Scientist: The target is a LysR family transcriptional regulator from Streptomycetaceae, possibly a single domain of it: MADEVRSVMPSIRQARAALDELEDALVDREVDVPDLSAGLRVTPMGAVLVQLRPLLPTELLLIAEALRH

The starting antibody Fv, numbered sequentially along each chain, is: VH: QVQLQESGPGLVKPSETLSLTCTVSGGSGFDDDEYWGWIRQPPGKGLEWIGSIRASGSTKYNPSLKSRVTISVDTSKNQFSLKMNSMTAADTAVYYCARADDDFDLSSNILFGDYFEYWGQGTLVTVSS VL: QSALTQPPSVSGAPGQRVAISCTGSSAVNLENTYVHWYQQLPRTAPKLLIYGNNIRPSGVPDRFSGSQSGTSASLVITGLQPEDEADYFCQSQKSSRRLSVFGTGTKVTVL

Colleague: All structures and binding effects here come from computer prediction, not from laboratory measurement.

Scientist: What does heavy E34->Q + L106->V do, in CDR-H1 and CDR-H3?

Colleague: The starting design has no reliable placement on the target, so neither old residue has known partners. The mutant is about level with it in silico. Removing a charge and shortening a hydrophobic side chain leave the placement unresolved, and neither mutation is kept.

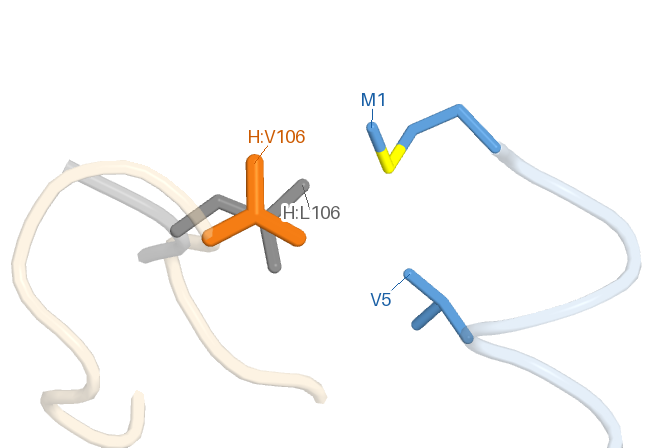
Heavy L106->V near target M1 and V5, with the old side chain gray, the new one orange and target residues blue. Throughout, dashed lines are the polar contacts of just the one model drawn; the description keeps to bonds found in a majority of the models.

Scientist: And heavy L106->F + L111->F, both in CDR-H3?

Colleague: Again, the leucines have no contacts we can trust. This mutant is a better predicted binder and becomes the best design so far. Heavy F106 rests against target V5 and I12, and heavy F111 against target I12, R16 and L40. The broad rings probably cover this largely hydrophobic patch, where helix meets strand, better than leucines do, though their contributions can't be separated.

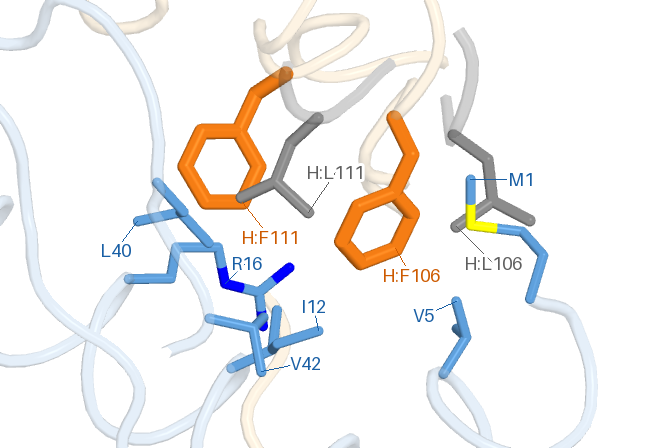
Heavy L106->F + L111->F with target V5, I12, R16 and L40.

Scientist: What about heavy D33->Y + N109->M?

Colleague: Heavy D33, in CDR-H1, has a backbone hydrogen bond to target R16. Heavy N109, in CDR-H3, lies against target G39 and hydrogen-bonds to the backbone of target L40. The calculation favors the pair, and both carry forward. Heavy Y33 keeps the backbone bond and adds packing against target R13, while heavy M109 pairs backbone to backbone with target L40 and leans on that residue. Added nonpolar contact may explain the gain. Salt bridges shift too: heavy E34 loses one with target R16, and heavy R54 gains one with target E21.

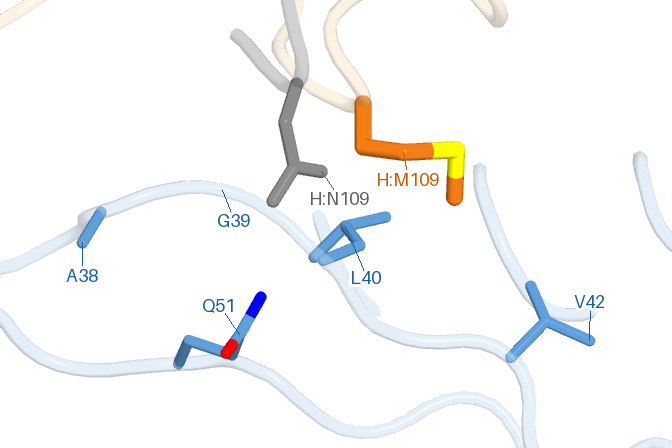
Heavy N109->M beside target G39, L40 and V42.

Scientist: How does heavy I110->V + light N32->R fare?

Colleague: Heavy I110 only grazes target A38 and G39, and light N32, in CDR-L1, has no consistent partner. The mutant outperforms the best design so far in silico and replaces it. Heavy V110 just brushes target G39 and light R32 finds no stable contact, so the contacts don't explain the gain.

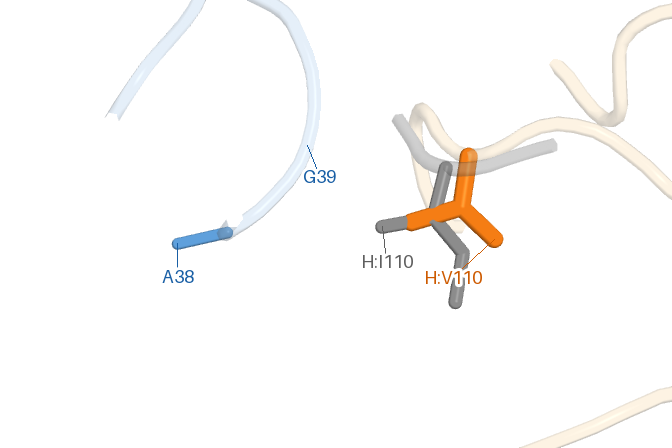
Heavy I110->V near target A38 and G39.

Scientist: What happens with heavy D114->M + light S95->N?

Colleague: Both sit at the margins, heavy D114 in CDR-H3 skimming target R16 and light S95 in CDR-L3 skimming target D35. Together the mutations are predicted to be harmless but no help, so they are dropped. Heavy M114 has no lasting contact, and light N95 remains just within reach of target D35. Polar contacts gained and lost elsewhere may cancel out.

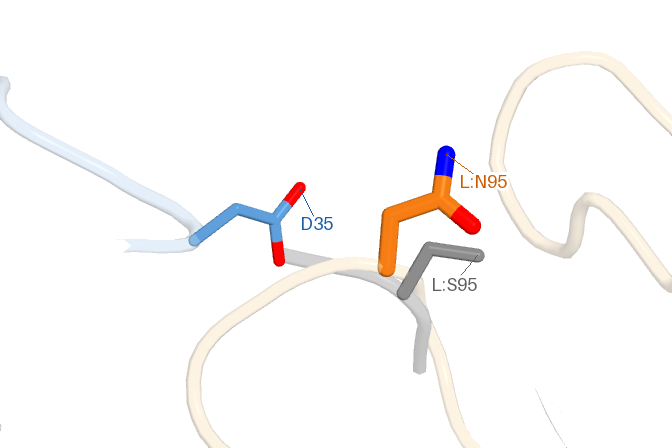
Light S95->N next to target D35.

Scientist: What of heavy K60->Y, in CDR-H2?

Colleague: The lysine has no regular partner on the target. The mutant is a poorer predicted binder and is set aside. Heavy Y60 does hydrogen-bond to target D24, but heavy R54 loses its packing against target A17, and heavy K66 its salt bridge with target D28. In this setting, the new bond may not make up for those losses and for less positive charge near an acidic stretch of helix.

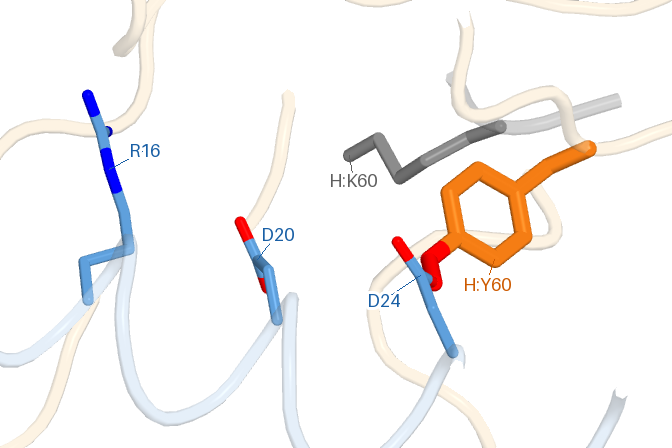
Heavy K60->Y with target R16, D20 and D24.

Scientist: And heavy E34->Y?

Colleague: In the best design so far, heavy E34 makes no persistent contact. The mutation is predicted to be helpful, and it stays. The tyrosine has no persistent contact either, so any effect is probably indirect, through loop shape or the removal of a negative charge. Elsewhere, heavy S58 gains a hydrogen bond to target D24 and light R98 settles against target D20. The same heavy R54 and K66 contacts vanish as in the previous mutant, so losing them need not be costly.

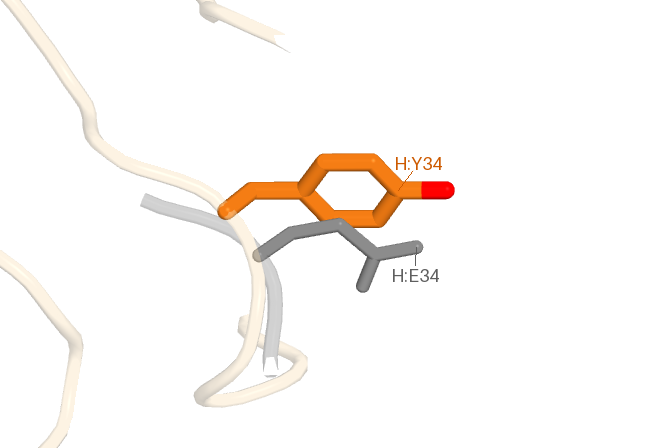
Heavy E34->Y, with no target residue close enough to be drawn.

Scientist: What does heavy F104->Y + V110->I give?

Colleague: Heavy F104, in CDR-H3, nestles against target I12 and L40, while heavy V110 brushes target G39. The calculation strongly disfavors this mutant, which can no longer be placed reliably. Earlier designs docked with isoleucine at heavy 110, so I suspect the tyrosine's hydroxyl suits the hydrophobic patch badly, but that mutation isn't isolated.

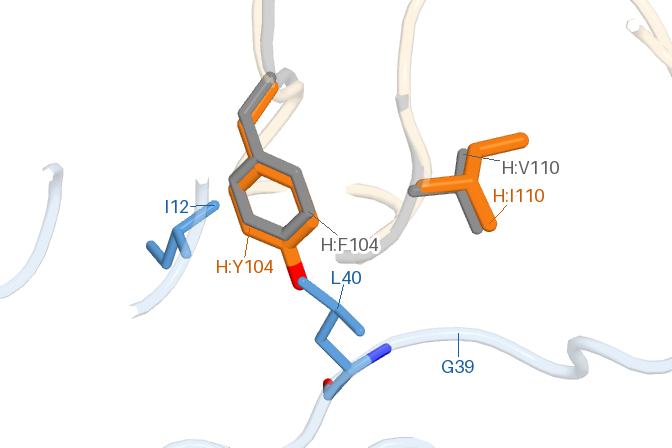
Heavy F104->Y + V110->I with target I12, G39 and L40.

Scientist: How about heavy Y33->E?

Colleague: The tyrosine lies along target R13 and R16, with its backbone bonded to R16. Glutamate underperforms it in silico. Heavy E33 keeps the backbone bond and the contact with target R13, but no longer packs against R16, and neither does nearby heavy Y35. A flat ring seems to suit these arginines better than an opposite charge does.

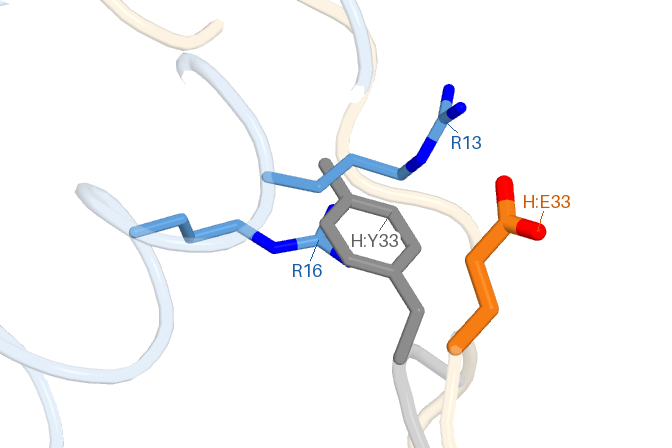
Heavy Y33->E beside target R13 and R16.

Scientist: What comes of heavy S58->R + K60->Y, both in CDR-H2?

Colleague: Heavy S58 hydrogen-bonds to target D24, and heavy K60 still has no regular partner. This combination outperforms the best design so far in silico and takes its place. Heavy R58 forms salt bridges with target D24 and D28, while heavy Y60 rests on target D24 and hydrogen-bonds to it. Heavy K60->Y alone was disfavored, so the arginine plausibly makes the difference, restoring positive charge where it can reach the acids. However, this mutant also carries heavy Y34, which the earlier one lacked.

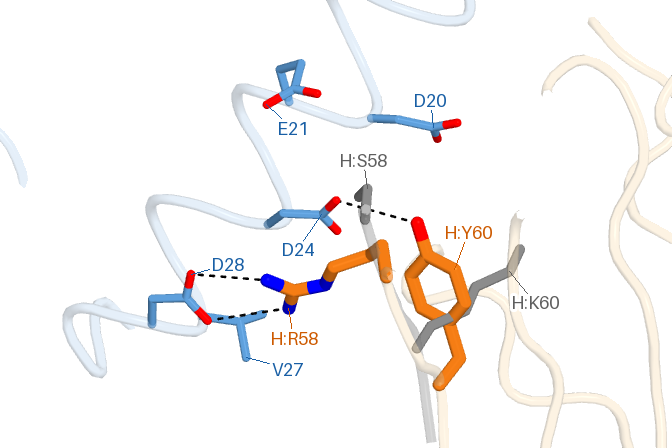
Heavy S58->R + K60->Y with target D20, D24 and D28.

Scientist: And heavy D103->E + light R97->G?

Colleague: Heavy D103, in CDR-H3, has a glancing contact with target M9, and light R97, in CDR-L3, leans on target V27. The pair is predicted to be harmful and is not kept. Neither replacement holds a contact, and heavy Y35 loses a hydrogen bond to target R16. Glycine removes the packing against target V27 and may loosen the loop, though the heavy mutation could contribute as well.

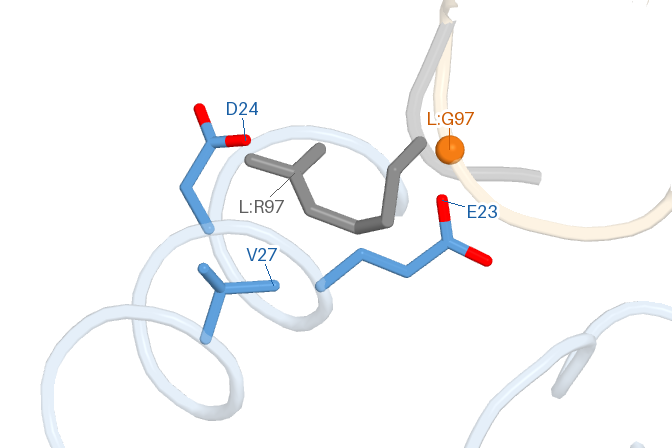
Light R97->G near target E23, D24 and V27.

Scientist: What does light R98->A do?

Colleague: This CDR-L3 arginine forms a salt bridge with target D20, but also sits near the like charge of target R16. The mutant is a far poorer predicted binder. Alanine makes no stable contact, and heavy Y33 and D102 lose their backbone bonds to target R16, although D102 gains a salt bridge there. The bridge to target D20 appears to matter much more than any repulsion, perhaps because it also holds neighboring loops in position.

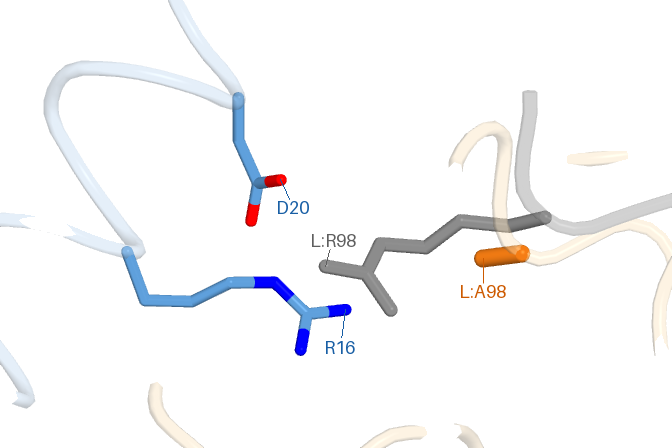
Light R98->A with target R16 and D20.

Scientist: What about heavy Y33->D, back to the starting residue?

Colleague: The ring still covers target R13 and R16, with the backbone bonded to R16. The reversal is disfavored by the calculation. Heavy D33 keeps that bond and even forms a salt bridge with target R13, but gives up the packing. As with glutamate, charge seems a poor substitute for the ring's surface, so tyrosine stays.

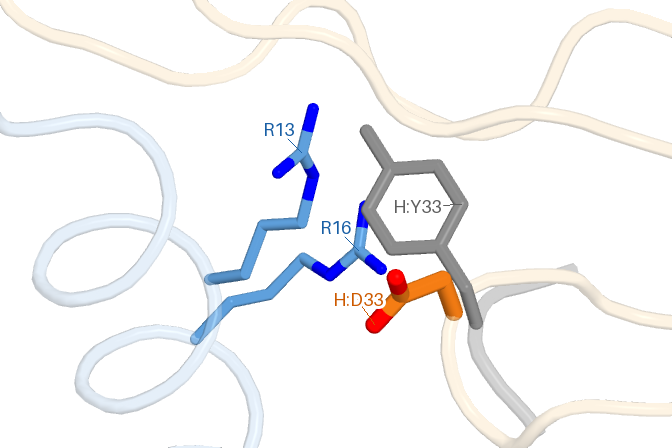
Heavy Y33->D beside target R13 and R16.

Scientist: How does light S95->N + R98->N turn out?

Colleague: Light S95 grazes target P34 and D35, and light R98 bridges to target D20 near R16. The mutant underperforms by a wide margin in silico. Light N95 and N98 only skim target D35 and D20, respectively, and heavy Y35 loses its bond to target R16. Light S95->N was tolerated in an earlier pair, while removing the arginine alone was very costly, so the lost salt bridge is the likelier cause.

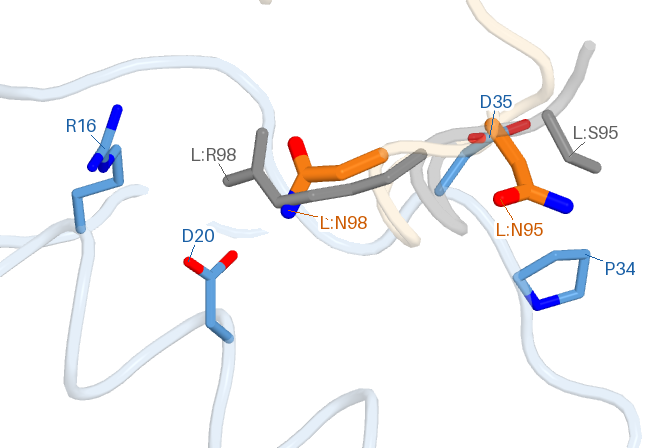
Light S95->N + R98->N with target R16, D20, P34 and D35.

Scientist: And heavy F104->R + light S96->Y?

Colleague: Heavy F104 sits against target I12 and L40. Light S96, in CDR-L3, hydrogen-bonds to target E23 and the backbone of target D35. These mutations are predicted to be very harmful together. Heavy R104 has no settled contact, light Y96 trades the hydrogen bonds for packing against target V27 and P34, and heavy F111 slips off target I12. Either a charge at the hydrophobic patch or bulk at a small polar site could be responsible.

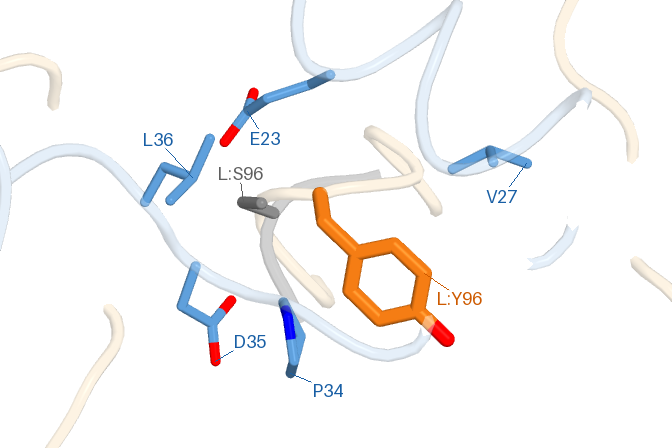
Light S96->Y with target E23, V27, P34 and D35.

Scientist: What happens with heavy F106->R + F111->M?

Colleague: Heavy F106 covers target V5, M9 and I12, and heavy F111 covers target I12, R16 and L40. The calculation heavily disfavors the mutant. Heavy R106 hardly reaches target V5, and heavy M111 retains target R16 and L40 but not I12. Heavy F104 also loses contact with target L40. The aromatic cluster seems to come apart, though the cost can't be divided between the mutations.

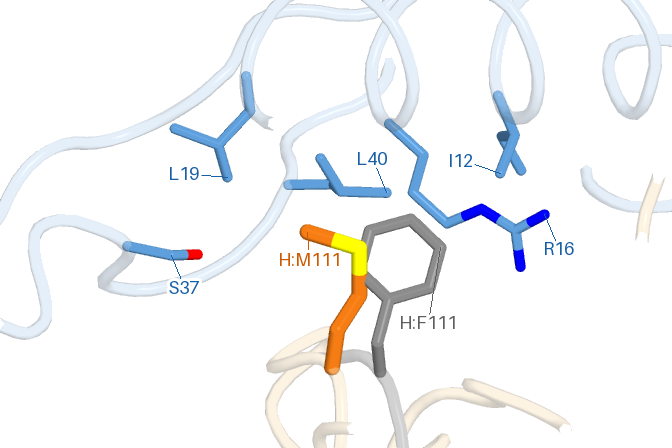
Heavy F111->M with target I12, R16 and L40.

Scientist: Which design is best overall?

Colleague: The one carrying heavy D33->Y + E34->Y + S58->R + K60->Y + L106->F + N109->M + I110->V + L111->F + light N32->R. It is a far better predicted binder than the start, with a confidently modelled interface: VH: QVQLQESGPGLVKPSETLSLTCTVSGGSGFDDYYYWGWIRQPPGKGLEWIGSIRASGRTYYNPSLKSRVTISVDTSKNQFSLKMNSMTAADTAVYYCARADDDFDFSSMVFFGDYFEYWGQGTLVTVSS VL: QSALTQPPSVSGAPGQRVAISCTGSSAVNLERTYVHWYQQLPRTAPKLLIYGNNIRPSGVPDRFSGSQSGTSASLVITGLQPEDEADYFCQSQKSSRRLSVFGTGTKVTVL

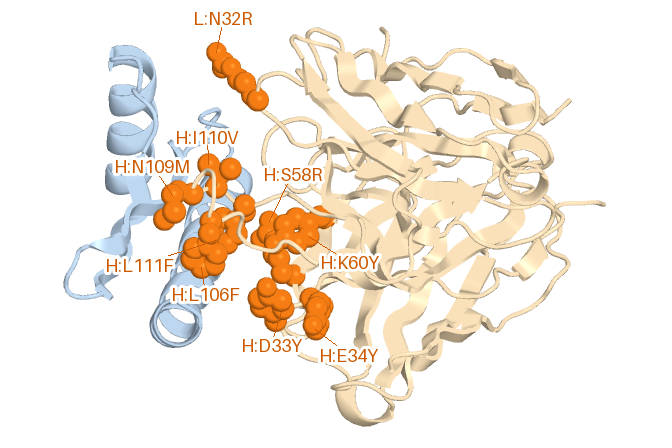
The whole final complex, with the target pale blue, the binder pale orange and side chains that differ from the start as orange spheres.

Scientist: So what does this target want from a binder?

Colleague: The predictions favor hydrophobic cover for target V5, M9, I12 and L40, supplied by phenylalanines at heavy 104, 106 and 111. Beside them, heavy M109 pairs with the target strand's backbone and touches L40 and V42. Around target R13 and R16, they favor tyrosine at heavy 33, with heavy Y35, D101 and D102 also engaging R16.

Along the acidic stretch of helix, they favor arginines: light R98 and heavy R54 at target D20, and heavy R58 at target D24 and D28, with heavy Y60 alongside. Light S96 adds hydrogen bonds from a small side chain, and light R97 packs against target V27.

They argue against losing light R98 or putting an acid at heavy 33. On the evidence of paired mutations only, they also discourage polar or charged replacements in the phenylalanine cluster, bulk at light 96 and glycine at light 97. A new hydrogen bond or salt bridge does not by itself guarantee better predicted binding, especially when it displaces good packing.